Biochemist: The target is a DinB superfamily protein from Chitinophaga: MNKDPLQHLLPGTYPVYIDLTANIPLDIYFKQSIADLAQLETFRPLANKAYAADKWTVNDVILHMADTERIFQYRALVFARNDKIVLPAFDQEEYAGSAKANQRSFDSILQEFLLVKQNTQSLFSTFDDEALLRSSKFSKYVLPVLAIGYTIVGHQQHHLNILEARYKPLL

The starting minibinder is: MTREEAERLIEFFKEHGYKLAYNLVKEAYDNGDKEALEYWKEGIEAEYRAYKDKPDDFWENLYKYVFLQ

In silico complex, binder last:
Amino acid sequence: MNKDPLQHLLPGTYPVYIDLTANIPLDIYFKQSIADLAQLETFRPLANKAYAADKWTVNDVILHMADTERIFQYRALVFARNDKIVLPAFDQEEYAGSAKANQRSFDSILQEFLLVKQNTQSLFSTFDDEALLRSSKFSKYVLPVLAIGYTIVGHQQHHLNILEARYKPLL
Amino acid sequence: MTREEAERLIEFFKEHGYKLAYNLVKEAYDNGDKEALEYWKEGIEAEYRAYKDKPDDFWENLYKYVFLQ
Repeated sequence: MNKDPLQHLLPGTYPVYIDLTANIPLDIYFKQSIADLAQLETFRPLANKAYAADKWTVNDVILHMADTERIFQYRALVFARNDKIVLPAFDQEEYAGSAKANQRSFDSILQEFLLVKQNTQSLFSTFDDEALLRSSKFSKYVLPVLAIGYTIVGHQQHHLNILEARYKPLL
Repeated sequence: MTREEAERLIEFFKEHGYKLAYNLVKEAYDNGDKEALEYWKEGIEAEYRAYKDKPDDFWENLYKYVFLQ
């Protein structure tokens, strides 16, 4: 299933991340997003470095992508199981502060992110078309499991773009 | 979200090629959908808080362009 069914989406940040994705079937896209982790190897020399004071290090960015993807997996699971609960907020700054990414090696963090991405692929591979179109309802707007899937890919692309634009010049 | 803020958000998405986001905010603006515009404001503010001092300045630049004129 590709992006074509995504209509009347919940306004806010999800559509912005989805706009960073191509119209590729989601299952193929997860495979590509796993392969794209190879790009992170370029940034190994910057593991504990940032492009400016008070900015995240590369380790912080990678672990942030892993944490965020785990949160999106939970949201996808909830909607795919037809659960109507109100989803909790996610405080990215508090998570990054608590994660202590800079006490960990680049390899440890990269390996965790690989496992997280493989788990995303495995989880989404179990969803048929009906499950992918399940959504929590936000007034007249929807946020289907399919949209969460593209948001995962788009969020990764966002941070890869930042690493390329802001961190790569430091090499 | 004020009318002027929504117009600047529409302009930002159009200029930067965010086609889906552009269509959604433009529809909300054209229809007077205040609830949708509030979802946009809440989402952008949350990302601004999360990223303003962190890995990138995208959300900071968007927030400043839309809300700090």

Structural biologist: Every structure and outcome here is computed, not measured.

Biochemist: The first round is Leu24→Asn, in the binder's second helix, where leucine rests against target Pro15. Should I worry about binding?

Structural biologist: No, predicted binding is about the same, so the starting design remains the running best. Asn24 touches target Leu9 and hydrogen-bonds to the backbone of target Leu10, while binder Tyr51 loses its bond to target His155. The gains and losses may cancel.

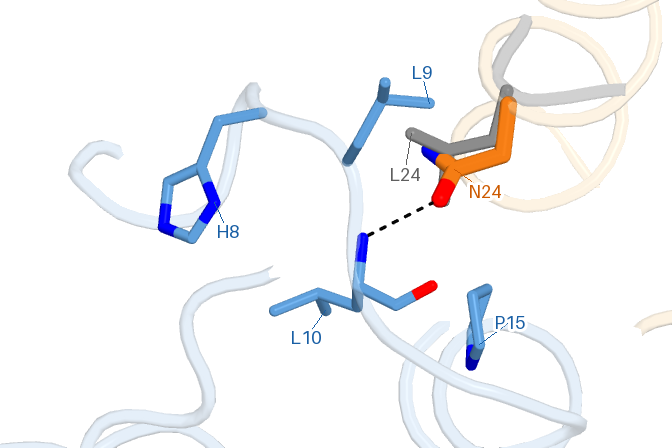
Leu24→Asn, with the old side chain gray, the new one orange, and target His8, Leu9, Leu10 and Pro15 blue. Dashes in these pictures mark polar contacts in a single prediction; some don't hold up in repeat predictions, and the text doesn't count them.

Biochemist: Binder Tyr18, in a loop, lies against target Val16, Asp19 and Leu20. Does Tyr18→Trp disrupt association?

Structural biologist: Yes, predicted association is severely disrupted, and the binder has no reliable placement. Tryptophan's double ring may be too bulky for this patch.

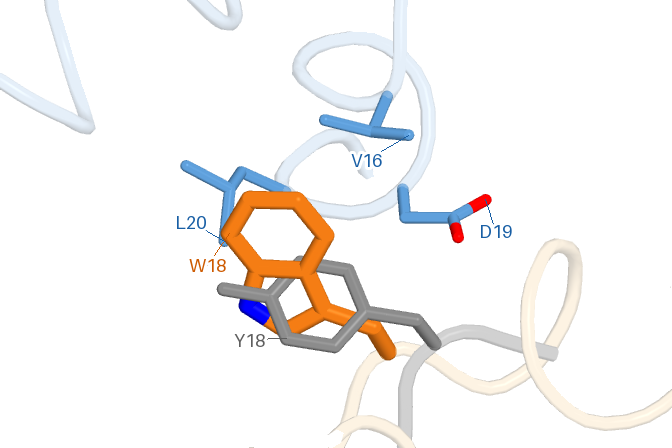
Tyr18→Trp beside target Val16, Asp19 and Leu20.

Biochemist: In the binder's fourth helix, Trp59 contacts target Thr13, Val16 and Tyr17, hydrogen-bonding to the last. Would Trp59→Leu strengthen binding?

Structural biologist: No, it is expected to weaken greatly, leaving the pose uncertain. Leucine is still hydrophobic, but probably cannot replace the broad indole ring and its hydrogen-bond donor.

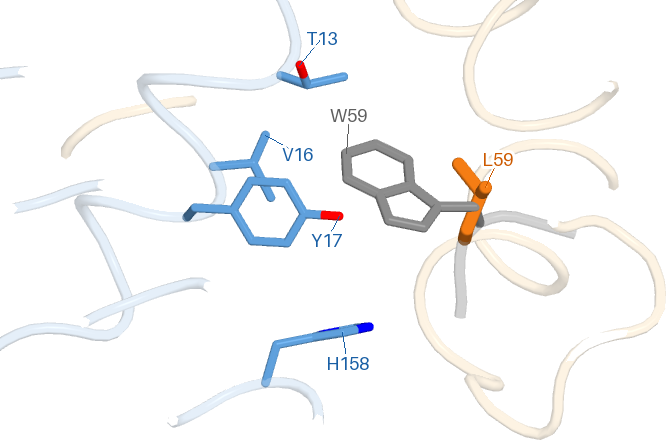
Trp59→Leu overlaid on the earlier pose, near target Thr13, Val16 and Tyr17.

Biochemist: Next come Tyr39→Leu and Glu47→Met, in the binder's third helix. Tyr39 meets target Leu10 and Pro11, while Glu47 touches target Thr13 and hydrogen-bonds to target Tyr17. Does this variant outperform the running best?

Structural biologist: No, it is predicted to underperform badly, with no dependable pose. Losing either the aromatic surface or the polar bond could matter, but this round cannot separate them.

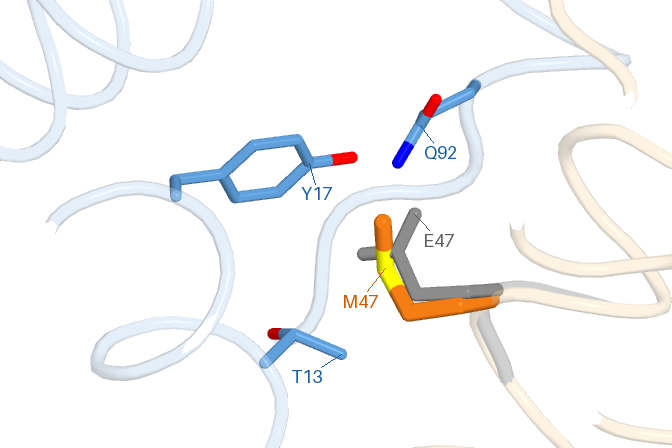
Glu47→Met overlaid on the earlier pose, near target Thr13, Tyr17 and Gln92.

Biochemist: What do Tyr18→Asn and Leu24→Phe do to affinity? The tyrosine covers target Val16, Asp19 and Leu20, and the leucine meets target Pro15.

Structural biologist: They lower predicted affinity sharply, and the new contacts are uncertain. Asparagine may cover too little surface, or phenylalanine may crowd its neighbours.

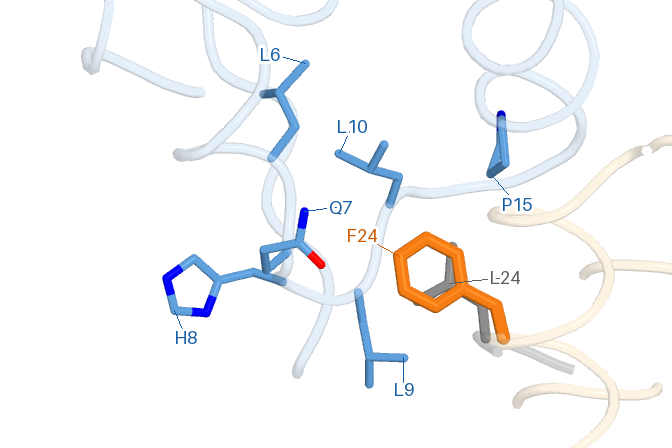
Leu24→Phe near target Leu9, Leu10 and Pro15.

Biochemist: Tyr18→Leu changes that same loop contact, paired with Ala36→Val, where the binder's third helix touches target Tyr141. Should I be concerned?

Structural biologist: Yes, binding is predicted to become far worse, with no trustworthy placement. Position 18 may prefer a flat ring, or branched valine may fit poorly where alanine sits.

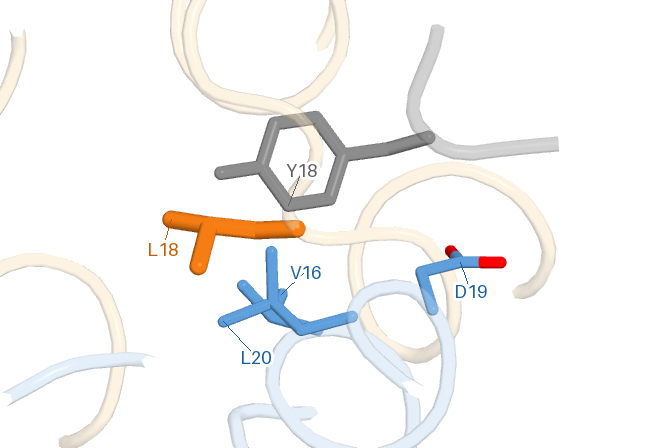
Tyr18→Leu overlaid on the earlier pose, beside target Val16, Asp19 and Leu20.

Biochemist: Binder loop residue Asp33 forms a salt bridge with target Lys140 and a hydrogen bond with target Tyr141. Lys52, ending the binder's third helix, has a backbone hydrogen bond to target Lys55. Do Asp33→Glu and Lys52→Tyr disrupt association?

Structural biologist: Yes, severely in the prediction, which yields no convincing complex. Glutamate keeps the charge, though its extra length might misalign the salt bridge. Either swap could be responsible.

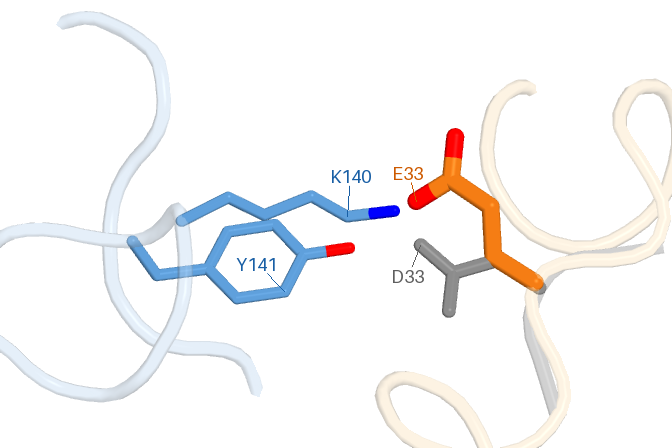
Asp33→Glu overlaid on the earlier pose, beside target Lys140 and Tyr141.

Biochemist: Suppose the binder carries Tyr18→Gln and Ala36→Trp, changing its contacts with the target's Val16 patch and Tyr141 respectively. Would binding get stronger?

Structural biologist: No, modelled binding is much weaker, and the pose is unresolved. Glutamine gives up the ring and tryptophan needs far more room than alanine, so both are plausible causes.

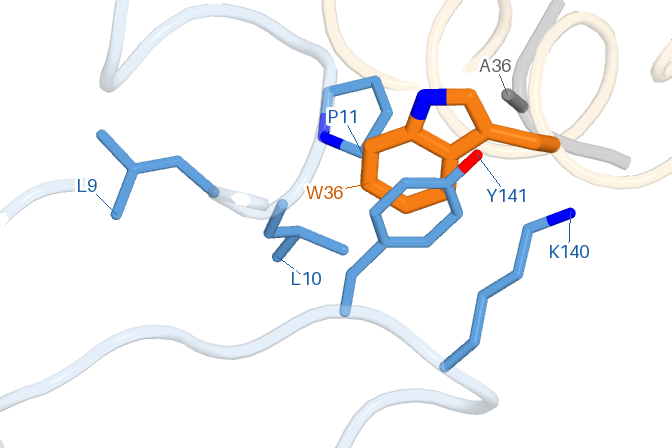
Ala36→Trp overlaid on the earlier pose, near target Leu10, Pro11 and Tyr141.

Biochemist: Lys19, in the binder's second helix, hydrogen-bonds through its backbone to target Asp19. Arg49, in the third, only grazes target Glu93. Does Lys19→Ile with Arg49→Gln beat the running best?

Structural biologist: No, its predicted binding falls far short, without a reliable pose. The old contacts don't explain this, since neither side chain does much directly at the interface.

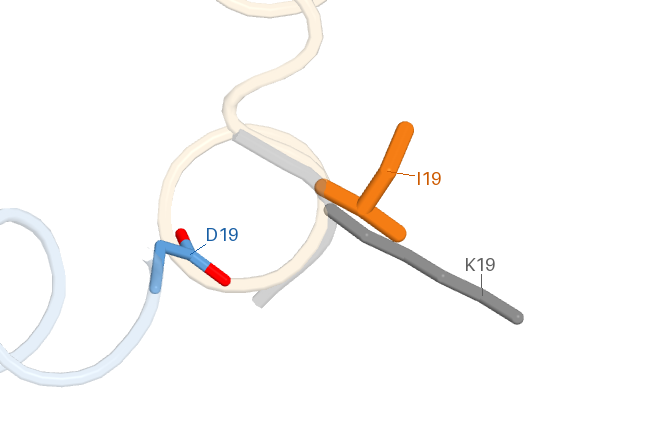
Lys19→Ile overlaid on the earlier pose, beside target Asp19.

Biochemist: What does Glu47→Met alone do to affinity, given the glutamate's contacts with target Thr13 and Tyr17?

Structural biologist: It lowers computed affinity steeply and leaves the placement uncertain, even with binder Tyr39 intact. Methionine has similar reach but no carboxylate, which suggests that the hydrogen bond to target Tyr17 matters.

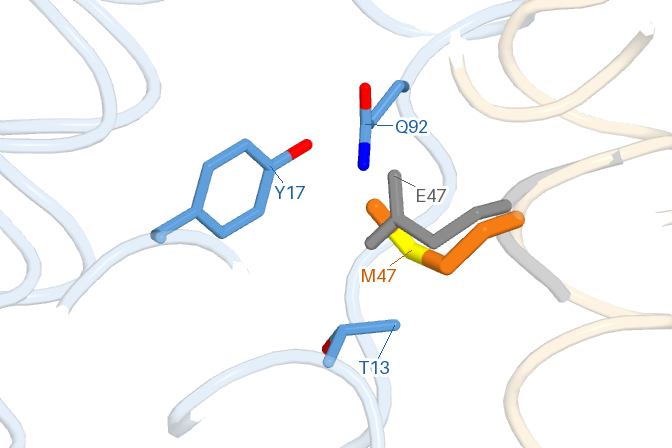
Glu47→Met overlaid on the earlier pose, with target Thr13, Tyr17 and Gln92.

Biochemist: Now Asp33→Tyr comes with Tyr51→Arg. The aspartate bonds to target Lys140 and Tyr141. Binder Tyr51, in the third helix, nestles against target Trp56, Gln92 and His159, and hydrogen-bonds to target His64, Gln92, His155 and His159. Is there cause for worry?

Structural biologist: Yes, binding is predicted to worsen greatly, and no clear pose emerges. Arginine may suit the histidine cluster poorly, and tyrosine at 33 cannot keep the salt bridge. Neither effect is isolated.

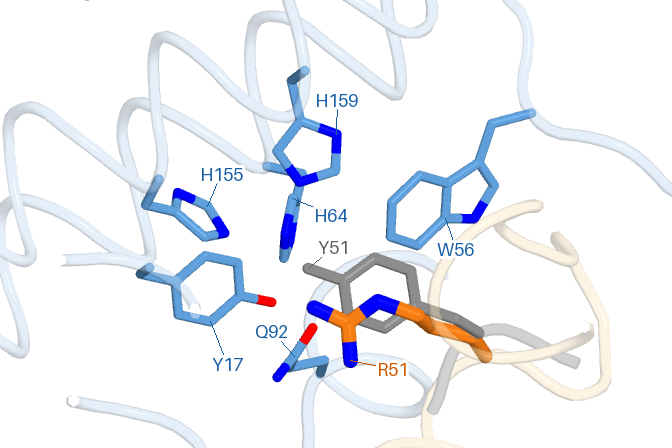
Tyr51→Arg overlaid on the earlier pose, among target Trp56, His64, Gln92, His155 and His159.

Biochemist: Does Lys52→Leu disrupt association? The lysine's contact is that backbone bond to target Lys55.

Structural biologist: Yes, modelled association suffers heavily, with no dependable placement. Leucine has the same backbone, so the contacts offer no explanation.

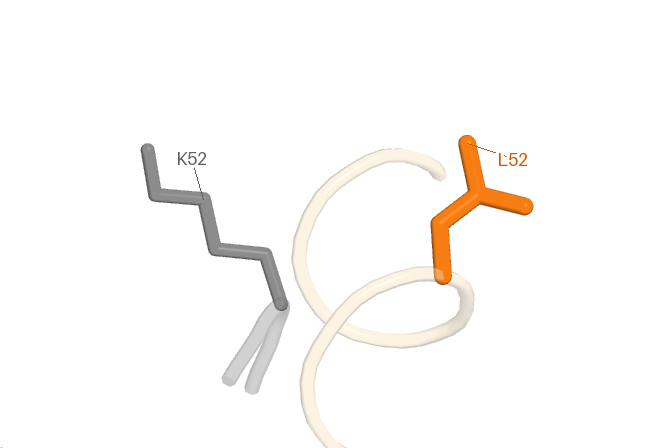
Lys52→Leu overlaid on the earlier pose, with no target residue close enough to draw.

Biochemist: Would Tyr18→His with Asp53→Asn strengthen binding? Both sit in binder loops, the tyrosine against target Val16, Asp19 and Leu20, the aspartate just brushing target Asp54 and Lys55.

Structural biologist: Yes, predicted binding is stronger, and both swaps enter the running best. His18 keeps the same partners. Asn53 makes a backbone-to-backbone hydrogen bond with target Trp56, and both touches and hydrogen-bonds to target Glu93.

Binder Glu47 and Lys54 gain hydrogen bonds to target Gln92. Binder Tyr51 gains a backbone bond to target Lys55, but loses its packing against target Trp56 and its bonds to target His64 and Gln92. Removing a negative charge near target Glu93 may help, though neither swap can take sole credit.

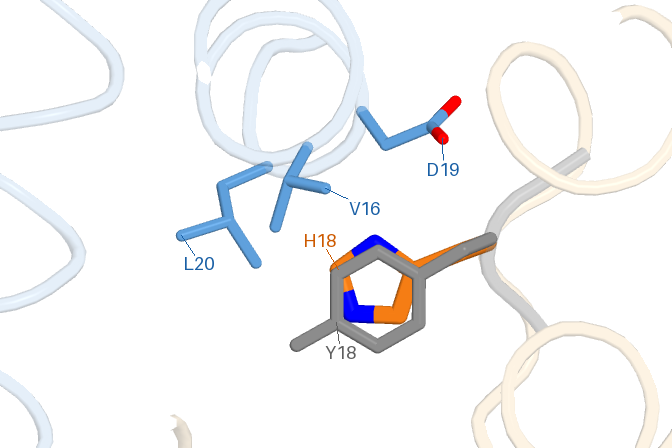
Tyr18→His beside target Val16, Asp19 and Leu20.

Biochemist: Binder Glu47 now contacts target Thr13, Tyr17 and Gln92, and binder Asn53 holds target Trp56 and Glu93. Does Glu47→Met with Asn53→Ser outperform the running best?

Structural biologist: No, it is predicted to do far worse, with its pose in doubt. Given its earlier effect alone, the methionine could account for this, so we learn little about serine.

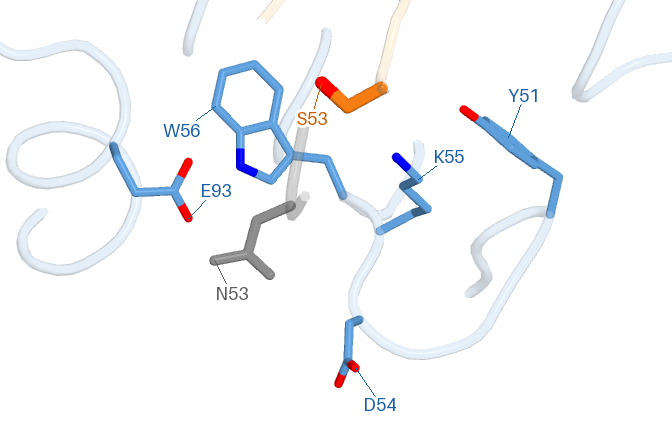
Asn53→Ser overlaid on the earlier pose, near target Lys55, Trp56 and Glu93.

Biochemist: What do His18→Phe and Pro55→Asn do to affinity? The histidine lies on target Val16, Asp19 and Leu20. The proline, in the loop before the binder's fourth helix, touches target Tyr51, Trp56, Val61, Ile162 and Tyr167.

Structural biologist: They raise predicted affinity, and both are carried forward. Phe18 covers the same patch, while Asn55 has a backbone hydrogen bond to target Tyr51 and touches target Trp56 and Tyr167.

Binder Tyr51 regains its packing with target Trp56 and its bond to target His64, and binder Ala50 meets target Gln92 again. The backbone bonds that binder Tyr51 and Asn53 had gained disappear, as does a contact between binder Glu35 and target Tyr141. Phenylalanine may better suit the partly hydrophobic patch, or asparagine may relax the loop.

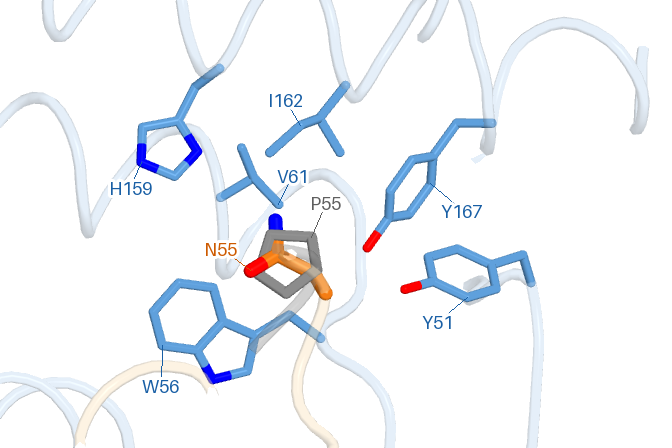
Pro55→Asn among target Tyr51, Trp56, Val61, Ile162 and Tyr167.

Biochemist: Ala21, in the binder's second helix, bonds through its backbone to target Asp19, and binder Asp33 still engages target Lys140 and Tyr141. Should Ala21→Arg with Asp33→Glu worry me?

Structural biologist: Yes, expected binding is far poorer, with no credible pose. Arginine may be too large there. Asp33→Glu has now appeared in two losing pairs, which is suggestive but doesn't isolate it.

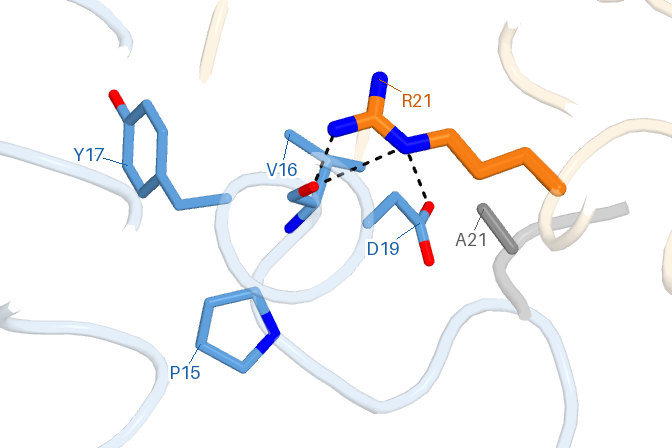
Ala21→Arg near target Pro15, Val16, Tyr17 and Asp19.

Biochemist: In the binder's third helix, Glu35 hydrogen-bonds to target Ser139 and Ala50 touches target Gln92. Do Glu35→Asp and Ala50→Val disrupt association?

Structural biologist: Yes, predicted association weakens, though less drastically than in the previous round. Asp35 makes no consistent target contact, perhaps because it is shorter. Val50 still touches target Gln92, but binder Tyr51 loses its packing there and its bond to target His155. Valine's branching close to the backbone might disturb the helix, though either swap could contribute.

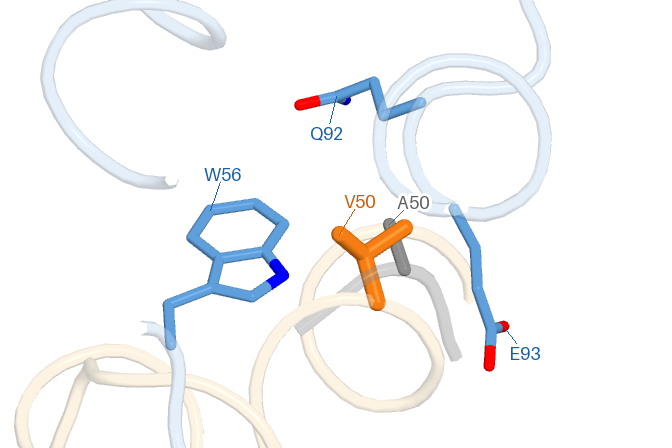
Ala50→Val near target Trp56, Gln92 and Glu93.

Biochemist: If the binder carries Ala50→Phe alone, replacing that small contact with target Gln92, does binding get stronger?

Structural biologist: Yes, it is predicted to strengthen, and this becomes the running best. Phe50 reaches target Trp56, His64, Gln92, Glu93 and Ala96. Binder Tyr51 gives up its contacts with target Gln92, and binder Lys54 its packing against target Glu93. The ring probably fills space that alanine leaves empty, outweighing those losses.

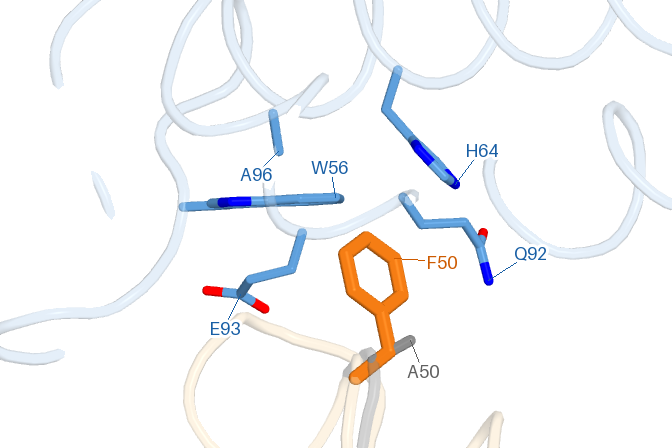
Ala50→Phe among target Trp56, His64, Gln92, Glu93 and Ala96.

Biochemist: Which design is best overall?

Structural biologist: That one, combining Tyr18→Phe, Ala50→Phe, Asp53→Asn and Pro55→Asn. It is predicted to bind far better than the start, with a confidently modelled interface.

Its sequence is: MTREEAERLIEFFKEHGFKLAYNLVKEAYDNGDKEALEYWKEGIEAEYRFYKNKNDDFWENLYKYVFLQ

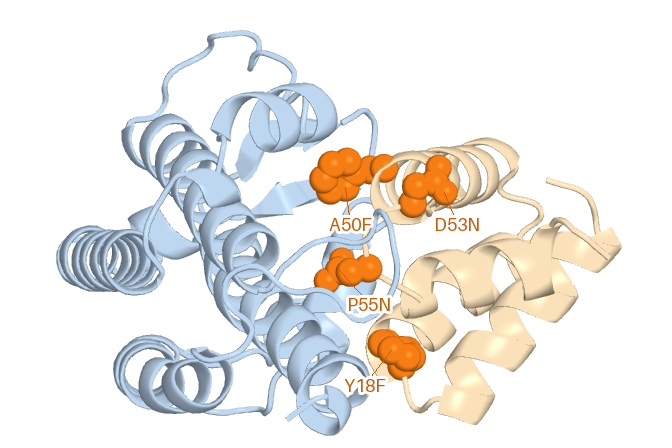
The whole final complex, with the target pale blue, the binder pale orange, and side chains that differ from the start as orange spheres.

Biochemist: So what does this target want from a binder?

Structural biologist: The predictions favor aromatic packing supported by well-placed polar groups. Around target Val16 and Tyr17, that means a single ring at binder position 18, tryptophan at 59 and glutamate at 47. Near target Trp56 and His64, they favor phenylalanine at 50, the only gain traced to one swap, beside a binder Tyr51 that hydrogen-bonds into the histidine cluster.

Support for that tyrosine, for asparagines at binder 53 and 55, and for keeping binder Ala21, Asp33 and Ala36 comes from contacts and paired swaps, so it is less certain. Binder Trp40, Phe58 and Asp57, which forms a salt bridge with target Arg166, also line the interface but are untested.

The clearest things to avoid in the binder are tryptophan at 18, methionine at 47, and leucine at 52 or 59. Position 52 adds a caution: even a residue that contacts the target only through its backbone can be costly to replace in the predictions.